The target was a TonB C-terminal domain-containing protein from Hymenobacter sp. CRA2: MERMAEFPGGLDSLNSYLQRNLHYPNAPLPWPGLKGKVFVSFTVLRTGQIAHAHVERGVNPKLDAEALRVVRAMPAWKPGEQFGQPVAIVYTLPITFLLDADTTGSQ

The starting binder was an antibody Fv: VH: EVQLQESGPGLVKPSETLSLTCTVSGDSISNYVLNWIRQPPGRALEWMGYILSSGYTSYSLSLRSRITISRDTSKNQYSLRLSSVTAADTAMYYCALPNVRDLDEWYWGQGTTVTVSS VL: DIVLTQSPSSLSASVGDRVTITCRASESVSLININELHWFQQKPGKAPKLLIYLASRLQSGVPSRFSGSGSGTDFTLTISSLQPEDFATYYCQQDVLPHQTFGQGTKLEIK

Folding the sequences together gives this model.
Amino acid sequence: MERMAEFPGGLDSLNSYLQRNLHYPNAPLPWPGLKGKVFVSFTVLRTGQIAHAHVERGVNPKLDAEALRVVRAMPAWKPGEQFGQPVAIVYTLPITFLLDADTTGSQ
Amino acid sequence: EVQLQESGPGLVKPSETLSLTCTVSGDSISNYVLNWIRQPPGRALEWMGYILSSGYTSYSLSLRSRITISRDTSKNQYSLRLSSVTAADTAMYYCALPNVRDLDEWYWGQGTTVTVSS
Amino acid sequence: DIVLTQSPSSLSASVGDRVTITCRASESVSLININELHWFQQKPGKAPKLLIYLASRLQSGVPSRFSGSGSGTDFTLTISSLQPEDFATYYCQQDVLPHQTFGQGTKLEIK
């Protein structure tokens, strides 16, 4: 039996965390230099703590740095389980950046 | 322009390993994530997994114990292996590349049919 | 996994009709106000083709009669005036988390 690692409170809570904490870089860069999907990998330890966060697939240095910062600042996750025991699991979180009308009012 | 071509045996015996190759050609593929997607005859599309340029893989939970996706960076080739196949694995198999930088493109191969039969 | 349920599973309509197809997700597919929900068209014997990305954005070269809307868990694909070439099966697909899923498909037949 297996259970994947999970942000505390599930996807809704992860979304709330990201909405509160993710900041678009403060830059005059024109579209489309501020869009793309950054893939951040990290280990959810048996304790739920986040370790070894790094960008697996990036877009540009500013977006990559922000994605990495917000992942490193996450609270402890609910660890994965196997055979009823907590296990360390590598998790990859895709974070989409999109600077246009659909993201107006998001900070 | 990116082009994809699936290749491999069209017939595989039950309990054996299905093995397919996706050859990718075109300008730059660094903006893409290589997916394998299958479709049993007359049924819905089923995402199987992807591989990132770094070599990191993500697999569907239902296939995780039997699937391996890998790449050969020297040849711009990607491989799908699915072990212990049954008739339920009979499908059209596609490789596909969404553009993760611009978000607005998906390139698909033509697909290759694999039949699992004794 | 996030289950995507399309409605209806099939329908028949006439040229010129307005057609609406829905996709409901078992969990929100919105992250940071970005809906990771996409629509594909598949014609018989062909690979799927992207129509709509991020719920509402029209892919280049797709006719303006196609549109998408919705957020969170409820999404809609609309064809405002059905044309003969729109005979196809339509799929929604999500990639909000590492594990992606497709809806079961909606087969659109032209009378």
């Amino acid at each position: 039996m297996e259970r994947m690692a999970e942000f505390p409170g599930g996807l809704d809570s992860l979304n709330s965390y990201l909405q509160r904490n993710l900041h678009y870089p403060n830059a005059p860069l024109p579209w489309p230099g501020l869009k793309g999907k950054v893939f951040v990998s990290f280990t959810v330890l048996r304790t739920g703590q986040i370790a070894h966060a790094h960008v697996e697939r990036g877009v540009n240095p500013k977006l990559d740095a922000e994605a990495l910062r917000v992942v490193r600042a996450m609270p402890a996750w609910k660890p994965g389980e196997q055979f009823g025991q907590p296990v360390a699991i590598v998790y990859t979180l895709p974070i989409t950046f999109l600077l246009d009308a659909d993201t107006t009012g998001s900070q | 322009e990116v082009q994809l071509q699936e290749s491999g045996p069209g017939l595989v015996k039950p309990s054996e390993t299905l093995s397919l190759t996706c050859t990718v050609s075109g300008d730059s593929i660094s903006n893409y994530v290589l997916n394998w997607i299958r479709q049993p005859p007359g049924r819905a599309l089923e995402w199987m997994g992807y591989i990132l340029s770094s070599g990191y893989t993500s697999y569907s939970l239902s296939l995780r114990s039997r699937i391996t996706i890998s790449r050969d960076t020297s040849k711009n080739q990607y491989s799908l292996r699915l072990s212990s196949v049954t008739a339920a694995d009979t499908a059209m198999y596609y490789c596909a590349l969404p553009n993760v930088r611009d978000l607005d493109e998906w390139y698909w191969g033509q697909g290759t049919t694999v039949t699992v039969s004794s | 996994d996030i289950v995507l349920t399309q409605s209806p599973s099939s329908l028949s309509a006439s040229v010129g009709d307005r057609v609406t197809i829905t996709c409901r997700a078992s969990e929100s597919v919105s992250l940071i106000n970005i809906n990771e929900l996409h629509w594909f068209q598949q014609k018989p014997g062909k690979a799927p083709k992207l129509l709509i990305y991020l719920a509402s954005r029209l892919q280049s070269g797709v006719p303006s009669r196609f549109s998408g809307s919705g957020s969170g868990t409820d999404f809609t694909l609309t064809i405002s005036s059905l044309q003969p070439e729109d005979f196809a099966t339509y799929y929604c697909q999500q990639d909000v988390l590492p594990h992606q899923t497709f809806g079961q498909g909606t087969k659109l037949e032209i009378k």

The site comprised strands around Lys37, Phe39, Glu56, Arg57 and Thr96, and a helical surface including Leu11, Asn15 and Leu18. Binder residues are marked HC (heavy chain) or LC (light chain), unmarked residues are the target's, and numbering is sequential along each chain. All structures and binding effects were computed, not measured.

Trial 1 introduced LC S28T/S56R. LC Ser28 grazed Leu11 and Asp12, while LC Ser56 had no stable contact. The pair was predicted to be binding-neutral, so the starting design remained the parent. The threonine packed against Leu11 and the arginine reached Asp102, Ser106 and Gln107, gains perhaps offset by LC Leu54 leaving Leu98.

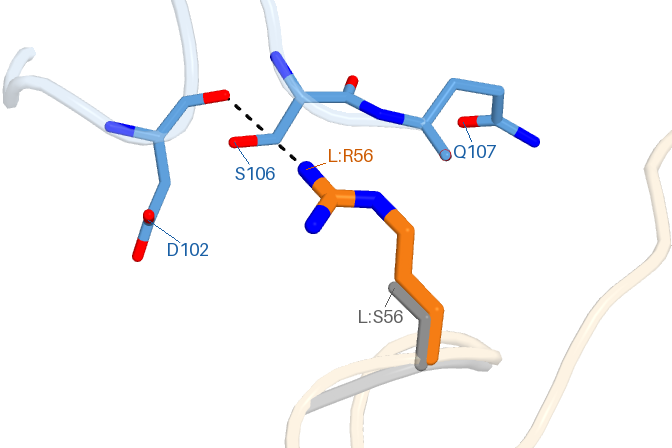
LC S56R with Asp102, Ser106 and Gln107, showing the old side chain in gray, the new in orange and target residues in blue. Each close-up shows one of several predicted models, with close polar atoms joined by dashes; the discussion ignores those that don't recur across predictions.

Trial 2 made HC Y56N/L103M. HC Tyr56 lay against Glu56 and hydrogen-bonded to Thr92; HC Leu103 touched Gly36. This binder outperformed the parent in predicted binding and took its place. The asparagine hydrogen-bonded to Glu56 and touched Val90, while HC Ser53 gained a bond to the Glu56 backbone. The flexible methionine spread across Lys35, Gly36, Lys37 and Thr96. Either the added polar bonds or the wider packing could have been responsible.

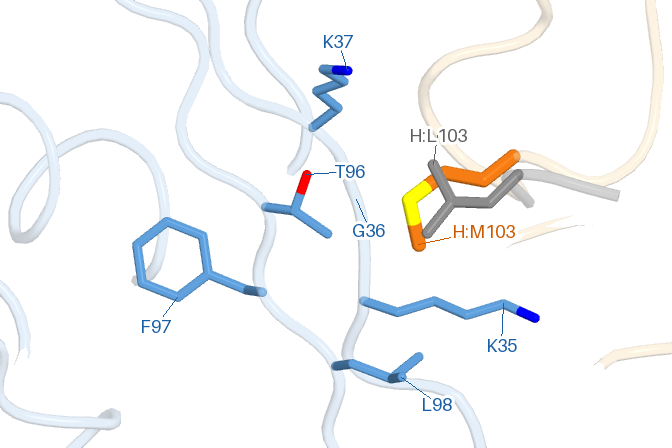
HC L103M with Lys35, Gly36, Lys37 and Thr96.

Trial 3 combined HC Y32R/Y50H with LC I34Y/L97M. HC Tyr32 brushed Arg57, and HC Tyr50 brushed Phe39 and Thr92; LC Ile34 covered Thr96 and Leu98, and LC Leu97 met Leu11. Modelled engagement waned sharply. No reliable pose emerged to reveal a cause.

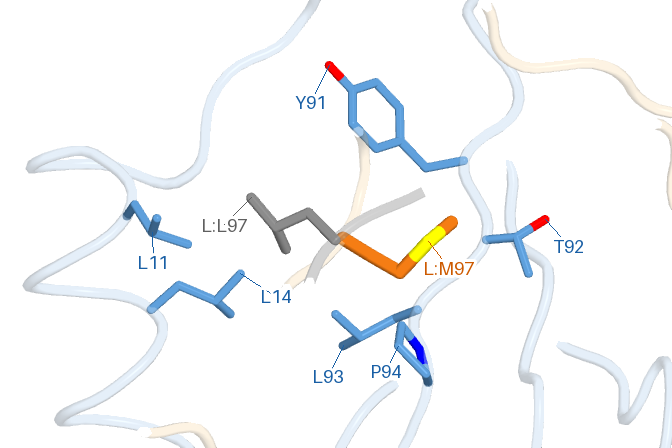
LC L97M with Leu11, Leu14 and Tyr91.

Trial 4 paired HC V100T with LC L31N. HC Val100 rested against Phe39 and Arg57 and shared a backbone hydrogen bond with Lys37; LC Leu31 covered Asn15 and Leu18. Together, the replacements were predicted to disfavor binding strongly. The threonine kept the backbone bond and hydrogen-bonded to Arg57, but the asparagine scarcely reached the helix, suggesting a costly loss of nonpolar packing.

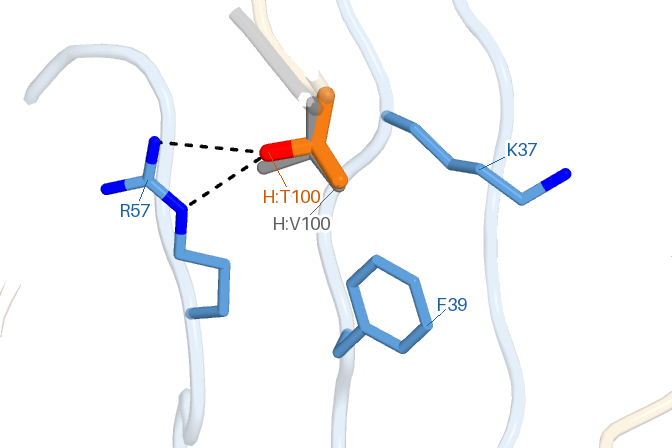
HC V100T with Lys37, Phe39 and Arg57.

Trial 5 tested HC N31Y with LC L31Y/I34M/Y53H. The HC Asn31 backbone bonded to Arg57, LC Leu31 and LC Ile34 packed against helix and strand respectively, and LC Tyr53 had no lasting contact. The variant fell far below the parent in predicted binding. It could not be placed confidently, leaving crowding by the new tyrosines a conjecture.

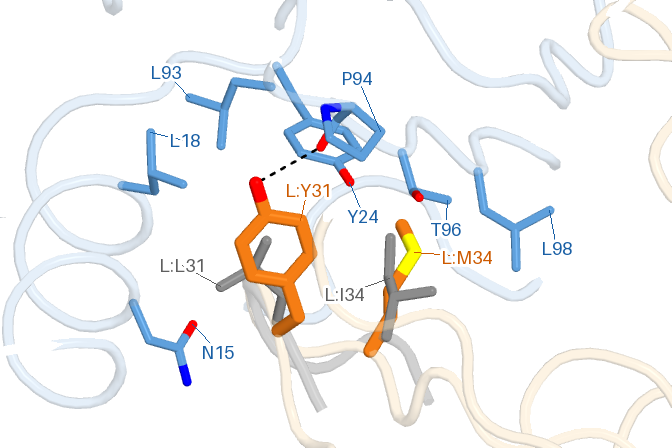
LC L31Y/I34M with Asn15, Leu18, Thr96 and Leu98.

Trial 6 joined HC R101W to LC L31S. HC Arg101 touched Val59 and bonded to its backbone, close to the like-charged Arg57; LC Leu31 lay on the helix. Computed engagement dropped steeply. The pose was uncertain, though serine would plausibly cover Leu18 less well than leucine.

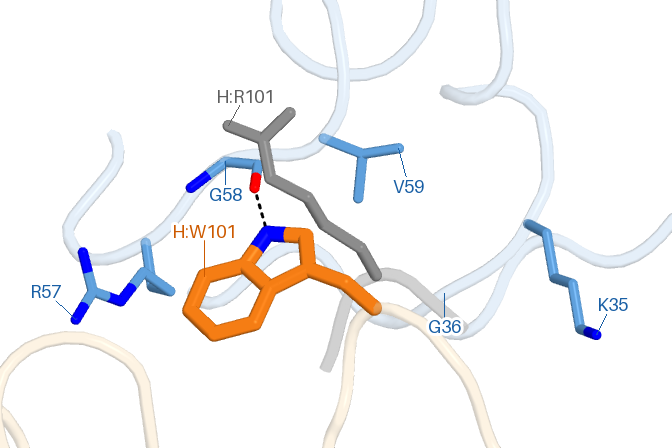
HC R101W with Arg57, Gly58 and Val59.

Trial 7 made HC V33A/S54R/R101K and LC L54G. The original residues contacted Phe39, Glu56, Val59 and Leu98, respectively. As a set, the replacements were expected to disfavor binding greatly. The new arginine lay against His54 and Glu56, but alanine lost Phe39, and neither lysine nor glycine held a contact. Trimming two hydrophobic side chains probably contributed.

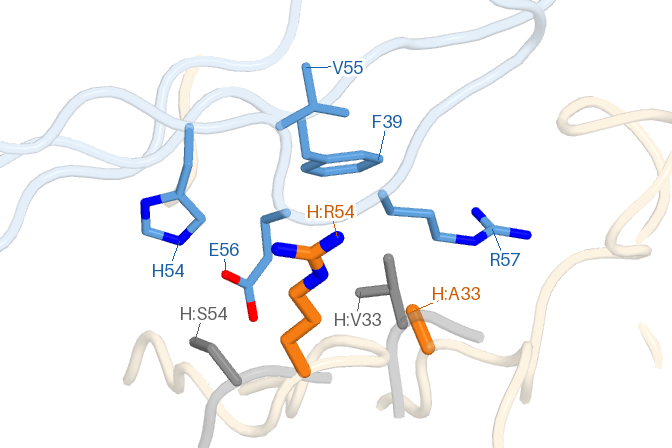
HC V33A/S54R with Phe39, His54, Glu56 and Arg57.

Trial 8 combined HC Y50H and LC Y53E. The first tyrosine skimmed Phe39 and Thr92; the second had no steady partner. This binder underperformed the parent in the prediction. The glutamate and HC Asp104 both formed salt bridges with Lys35, but HC Val100 and HC Arg101 lost their bonds to the target backbone. The new ion pairs apparently did not compensate.

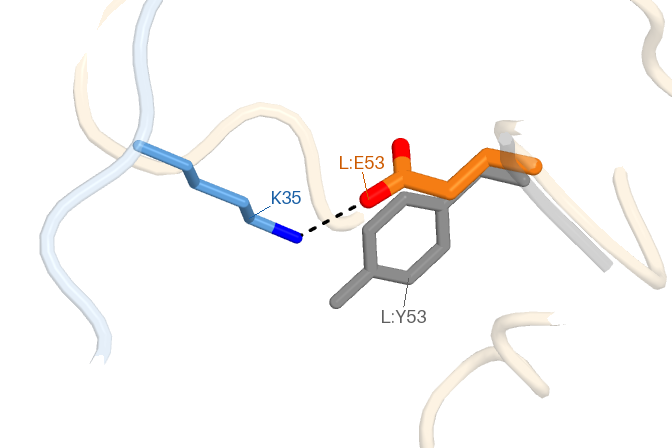
LC Y53E with Lys35.

Trial 9 introduced HC L52H and LC P98H. HC Leu52 sat against Glu56 and Thr92, and LC Pro98 against Tyr91 and Pro94. Predicted engagement weakened greatly. The HC histidine added Phe39, while the LC histidine exchanged Pro94 for Met4 and hydrogen-bonded to Tyr91. Burying polar rings may have been costly, as may the bonds lost elsewhere to Glu56 and Val59.

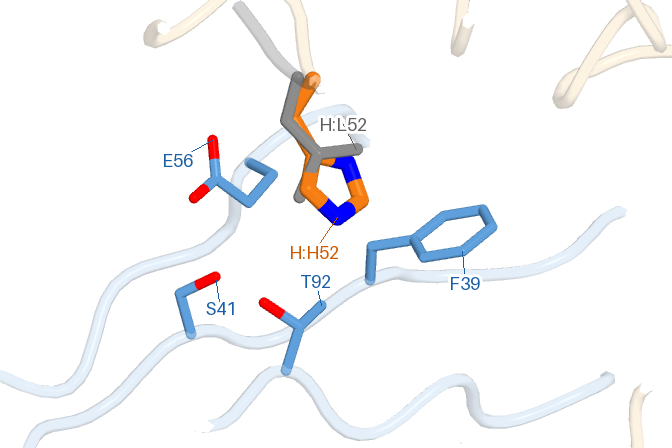
HC L52H with Phe39, Glu56 and Thr92.

Trial 10 tested HC N31Q/L52N, changing the asparagine bonded to Arg57 and the leucine beside Glu56 and Thr92. The pair was computed to disfavor binding heavily. Without a dependable pose, contacts offered no explanation.

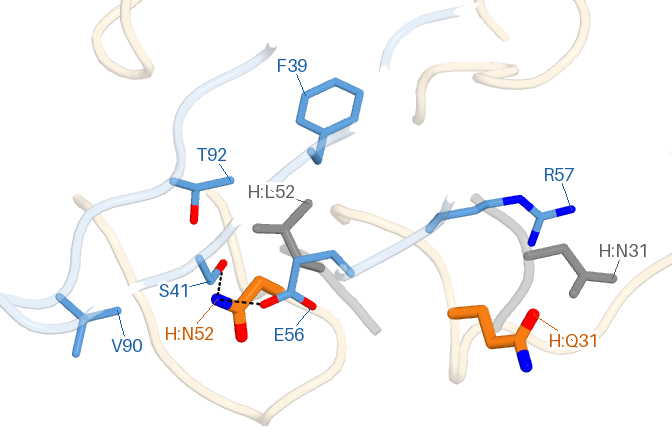
HC N31Q/L52N with Phe39, Glu56, Arg57 and Thr92.

Trial 11 paired HC S54P with LC L97R. HC Ser54 bonded to Glu56 through both backbone and side chain, and LC Leu97 touched Leu11. The variant trailed the parent by a wide margin in modelled binding. Proline, lacking both an amide hydrogen and a hydroxyl, lost Glu56, as did neighboring HC Ser53. The arginine still reached Leu11 but brought charge to a nonpolar patch. Either change could have hurt.

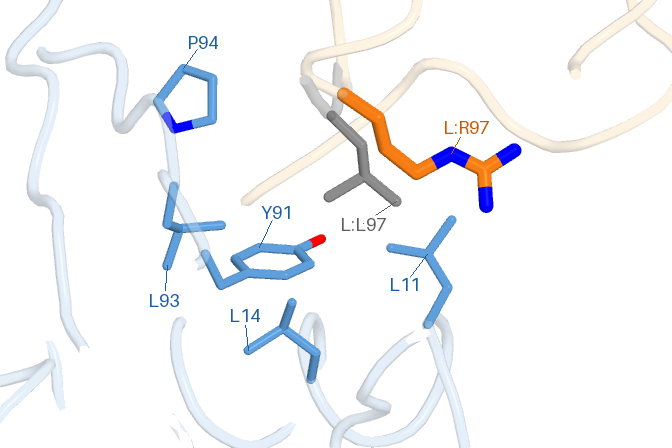
LC L97R with Leu11, Leu14 and Leu93.

Trial 12 made HC L52F/N56F and LC I32L/Q100E. The two HC residues contacted Glu56, Val90 and Thr92 between them; LC Ile32 met Asn15, Leu18 and Leu22, and LC Gln100 had no regular partner. Predicted engagement waned. Both phenylalanines packed against Glu56, the leucine added Gln19, and the glutamate stayed free. Hydrogen bonds to Glu56 were lost at HC positions 53, 54 and 56, suggesting that aromatic packing was a poor substitute.

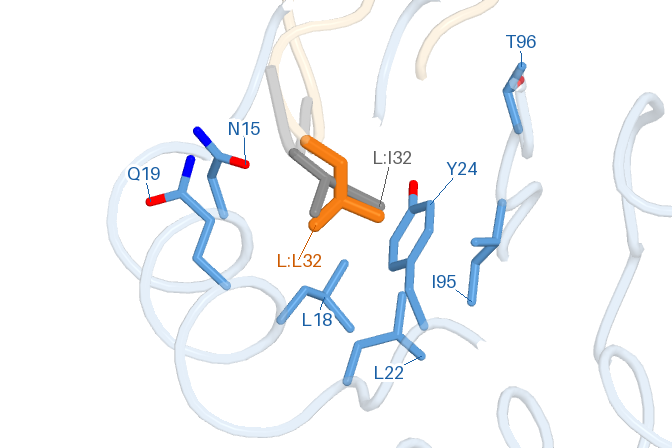
LC I32L with Asn15, Leu18, Gln19 and Leu22.

Trial 13 combined HC D102N with LC I34L/E36R/L97F. HC Asp102 grazed Lys35, LC Ile34 covered Thr96 and Leu98, and LC Leu97 met Leu11. LC Glu36 formed a salt bridge with Lys37 and a hydrogen bond with Thr96. Together, the replacements were predicted to impair binding severely. No trustworthy pose resulted, although repulsion between the new arginine and Lys37 was a plausible factor.

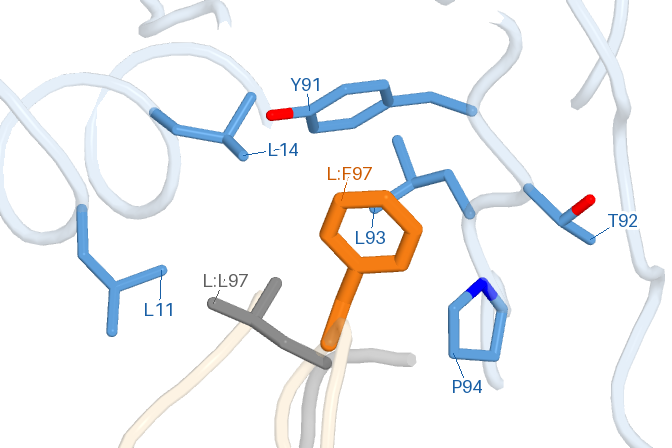
LC L97F with Leu11, Leu14 and Pro94.

Trial 14 tested HC L52N with LC S28T/L31G/Y53R. HC Leu52 packed against Glu56 and Thr92, and LC Leu31 against the helix; the other two made little or no contact. This binder fell far short of the parent in computed binding. Its placement was unresolved, but removing both leucines probably sacrificed useful packing.

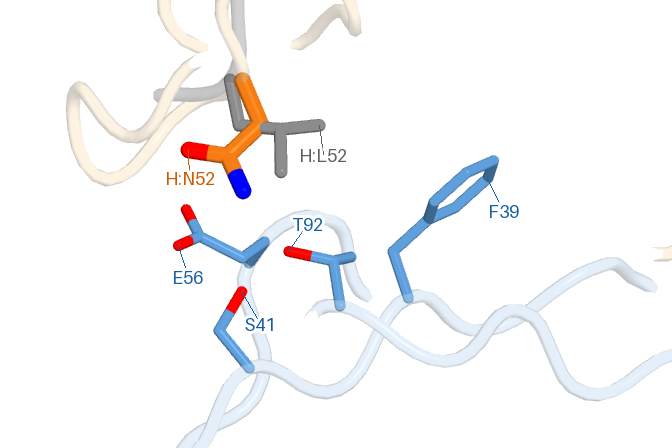
HC L52N, laid onto the earlier design's pose, with Phe39, Glu56 and Thr92.

Trial 15 made HC R101V/M103L and LC N33G/E36N. HC Arg101 held Val59 near Arg57, and HC Met103 spanned Lys35 to Lys37 and Thr96. LC Asn33 bonded to Gln19, and LC Glu36 to Lys37 and Thr96. Predicted engagement intensified, and the variant became the parent. The valine kept contact with Val59, the restored leucine touched Gly36 and Lys37, and the glycine only brushed Gln19. LC Asn36 retained the Thr96 bond without the salt bridge. Relief of repulsion near Arg57 may have outweighed the losses, although no replacement was isolated, and the variant with uncharged tryptophan there had fared poorly alongside LC L31S.

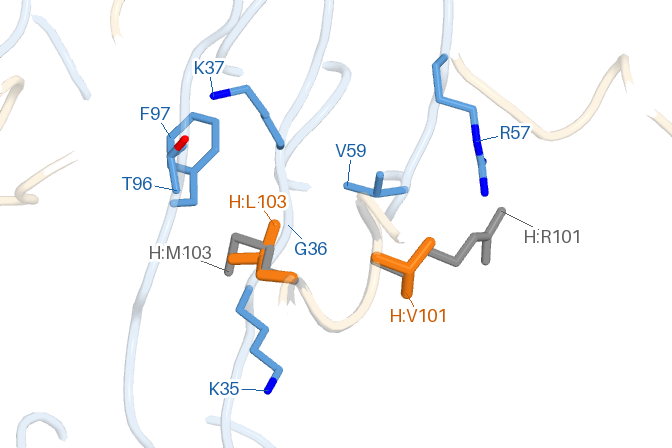
HC R101V/M103L with Gly36, Lys37, Arg57 and Val59.

This last variant was the best overall, with a confidently modelled interface and far better predicted binding than the start. It carried HC Y56N/R101V and LC N33G/E36N: VH: EVQLQESGPGLVKPSETLSLTCTVSGDSISNYVLNWIRQPPGRALEWMGYILSSGNTSYSLSLRSRITISRDTSKNQYSLRLSSVTAADTAMYYCALPNVVDLDEWYWGQGTTVTVSS VL: DIVLTQSPSSLSASVGDRVTITCRASESVSLIGINNLHWFQQKPGKAPKLLIYLASRLQSGVPSRFSGSGSGTDFTLTISSLQPEDFATYYCQQDVLPHQTFGQGTKLEIK

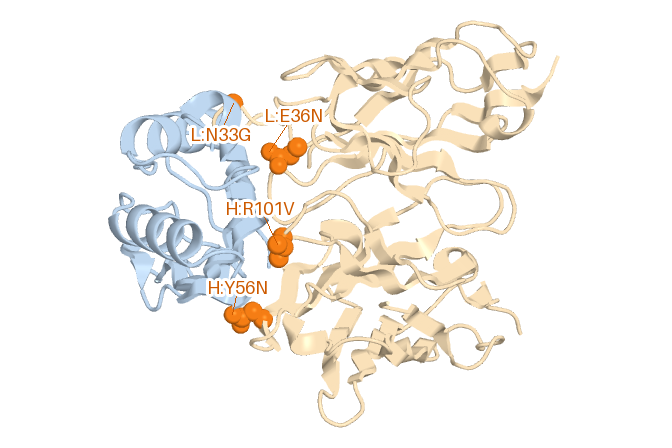
The final complex, with the target pale blue, the binder pale orange and side chains that differ from the start as orange spheres.

Against this target, the predictions favored small polar residues around Glu56, supplied by HC Ser53, HC Ser54 and HC Asn56. They favored aliphatic side chains over much of the remaining site: HC Val33 and HC Val100 at Phe39, HC Leu52 at Thr92, HC Val101 at Val59, LC Ile34 at Leu98, and LC Leu31, LC Ile32 and LC Leu97 along the helical surface. Lys37 was held by the HC Val100 backbone and a salt bridge from LC Asp95, while a neutral hydrogen-bonding partner for Thr96 sufficed at LC position 36.

Because replacements always came in groups, the cautions are inferences. The predictions argued against replacing HC Leu52 or LC Leu31, since every variant that did so lost ground. They also argued against positive charge near Lys37, Arg57 or Leu11, and against trading the hydrogen bonds at Glu56 or the Lys37 backbone for added bulk or new salt bridges.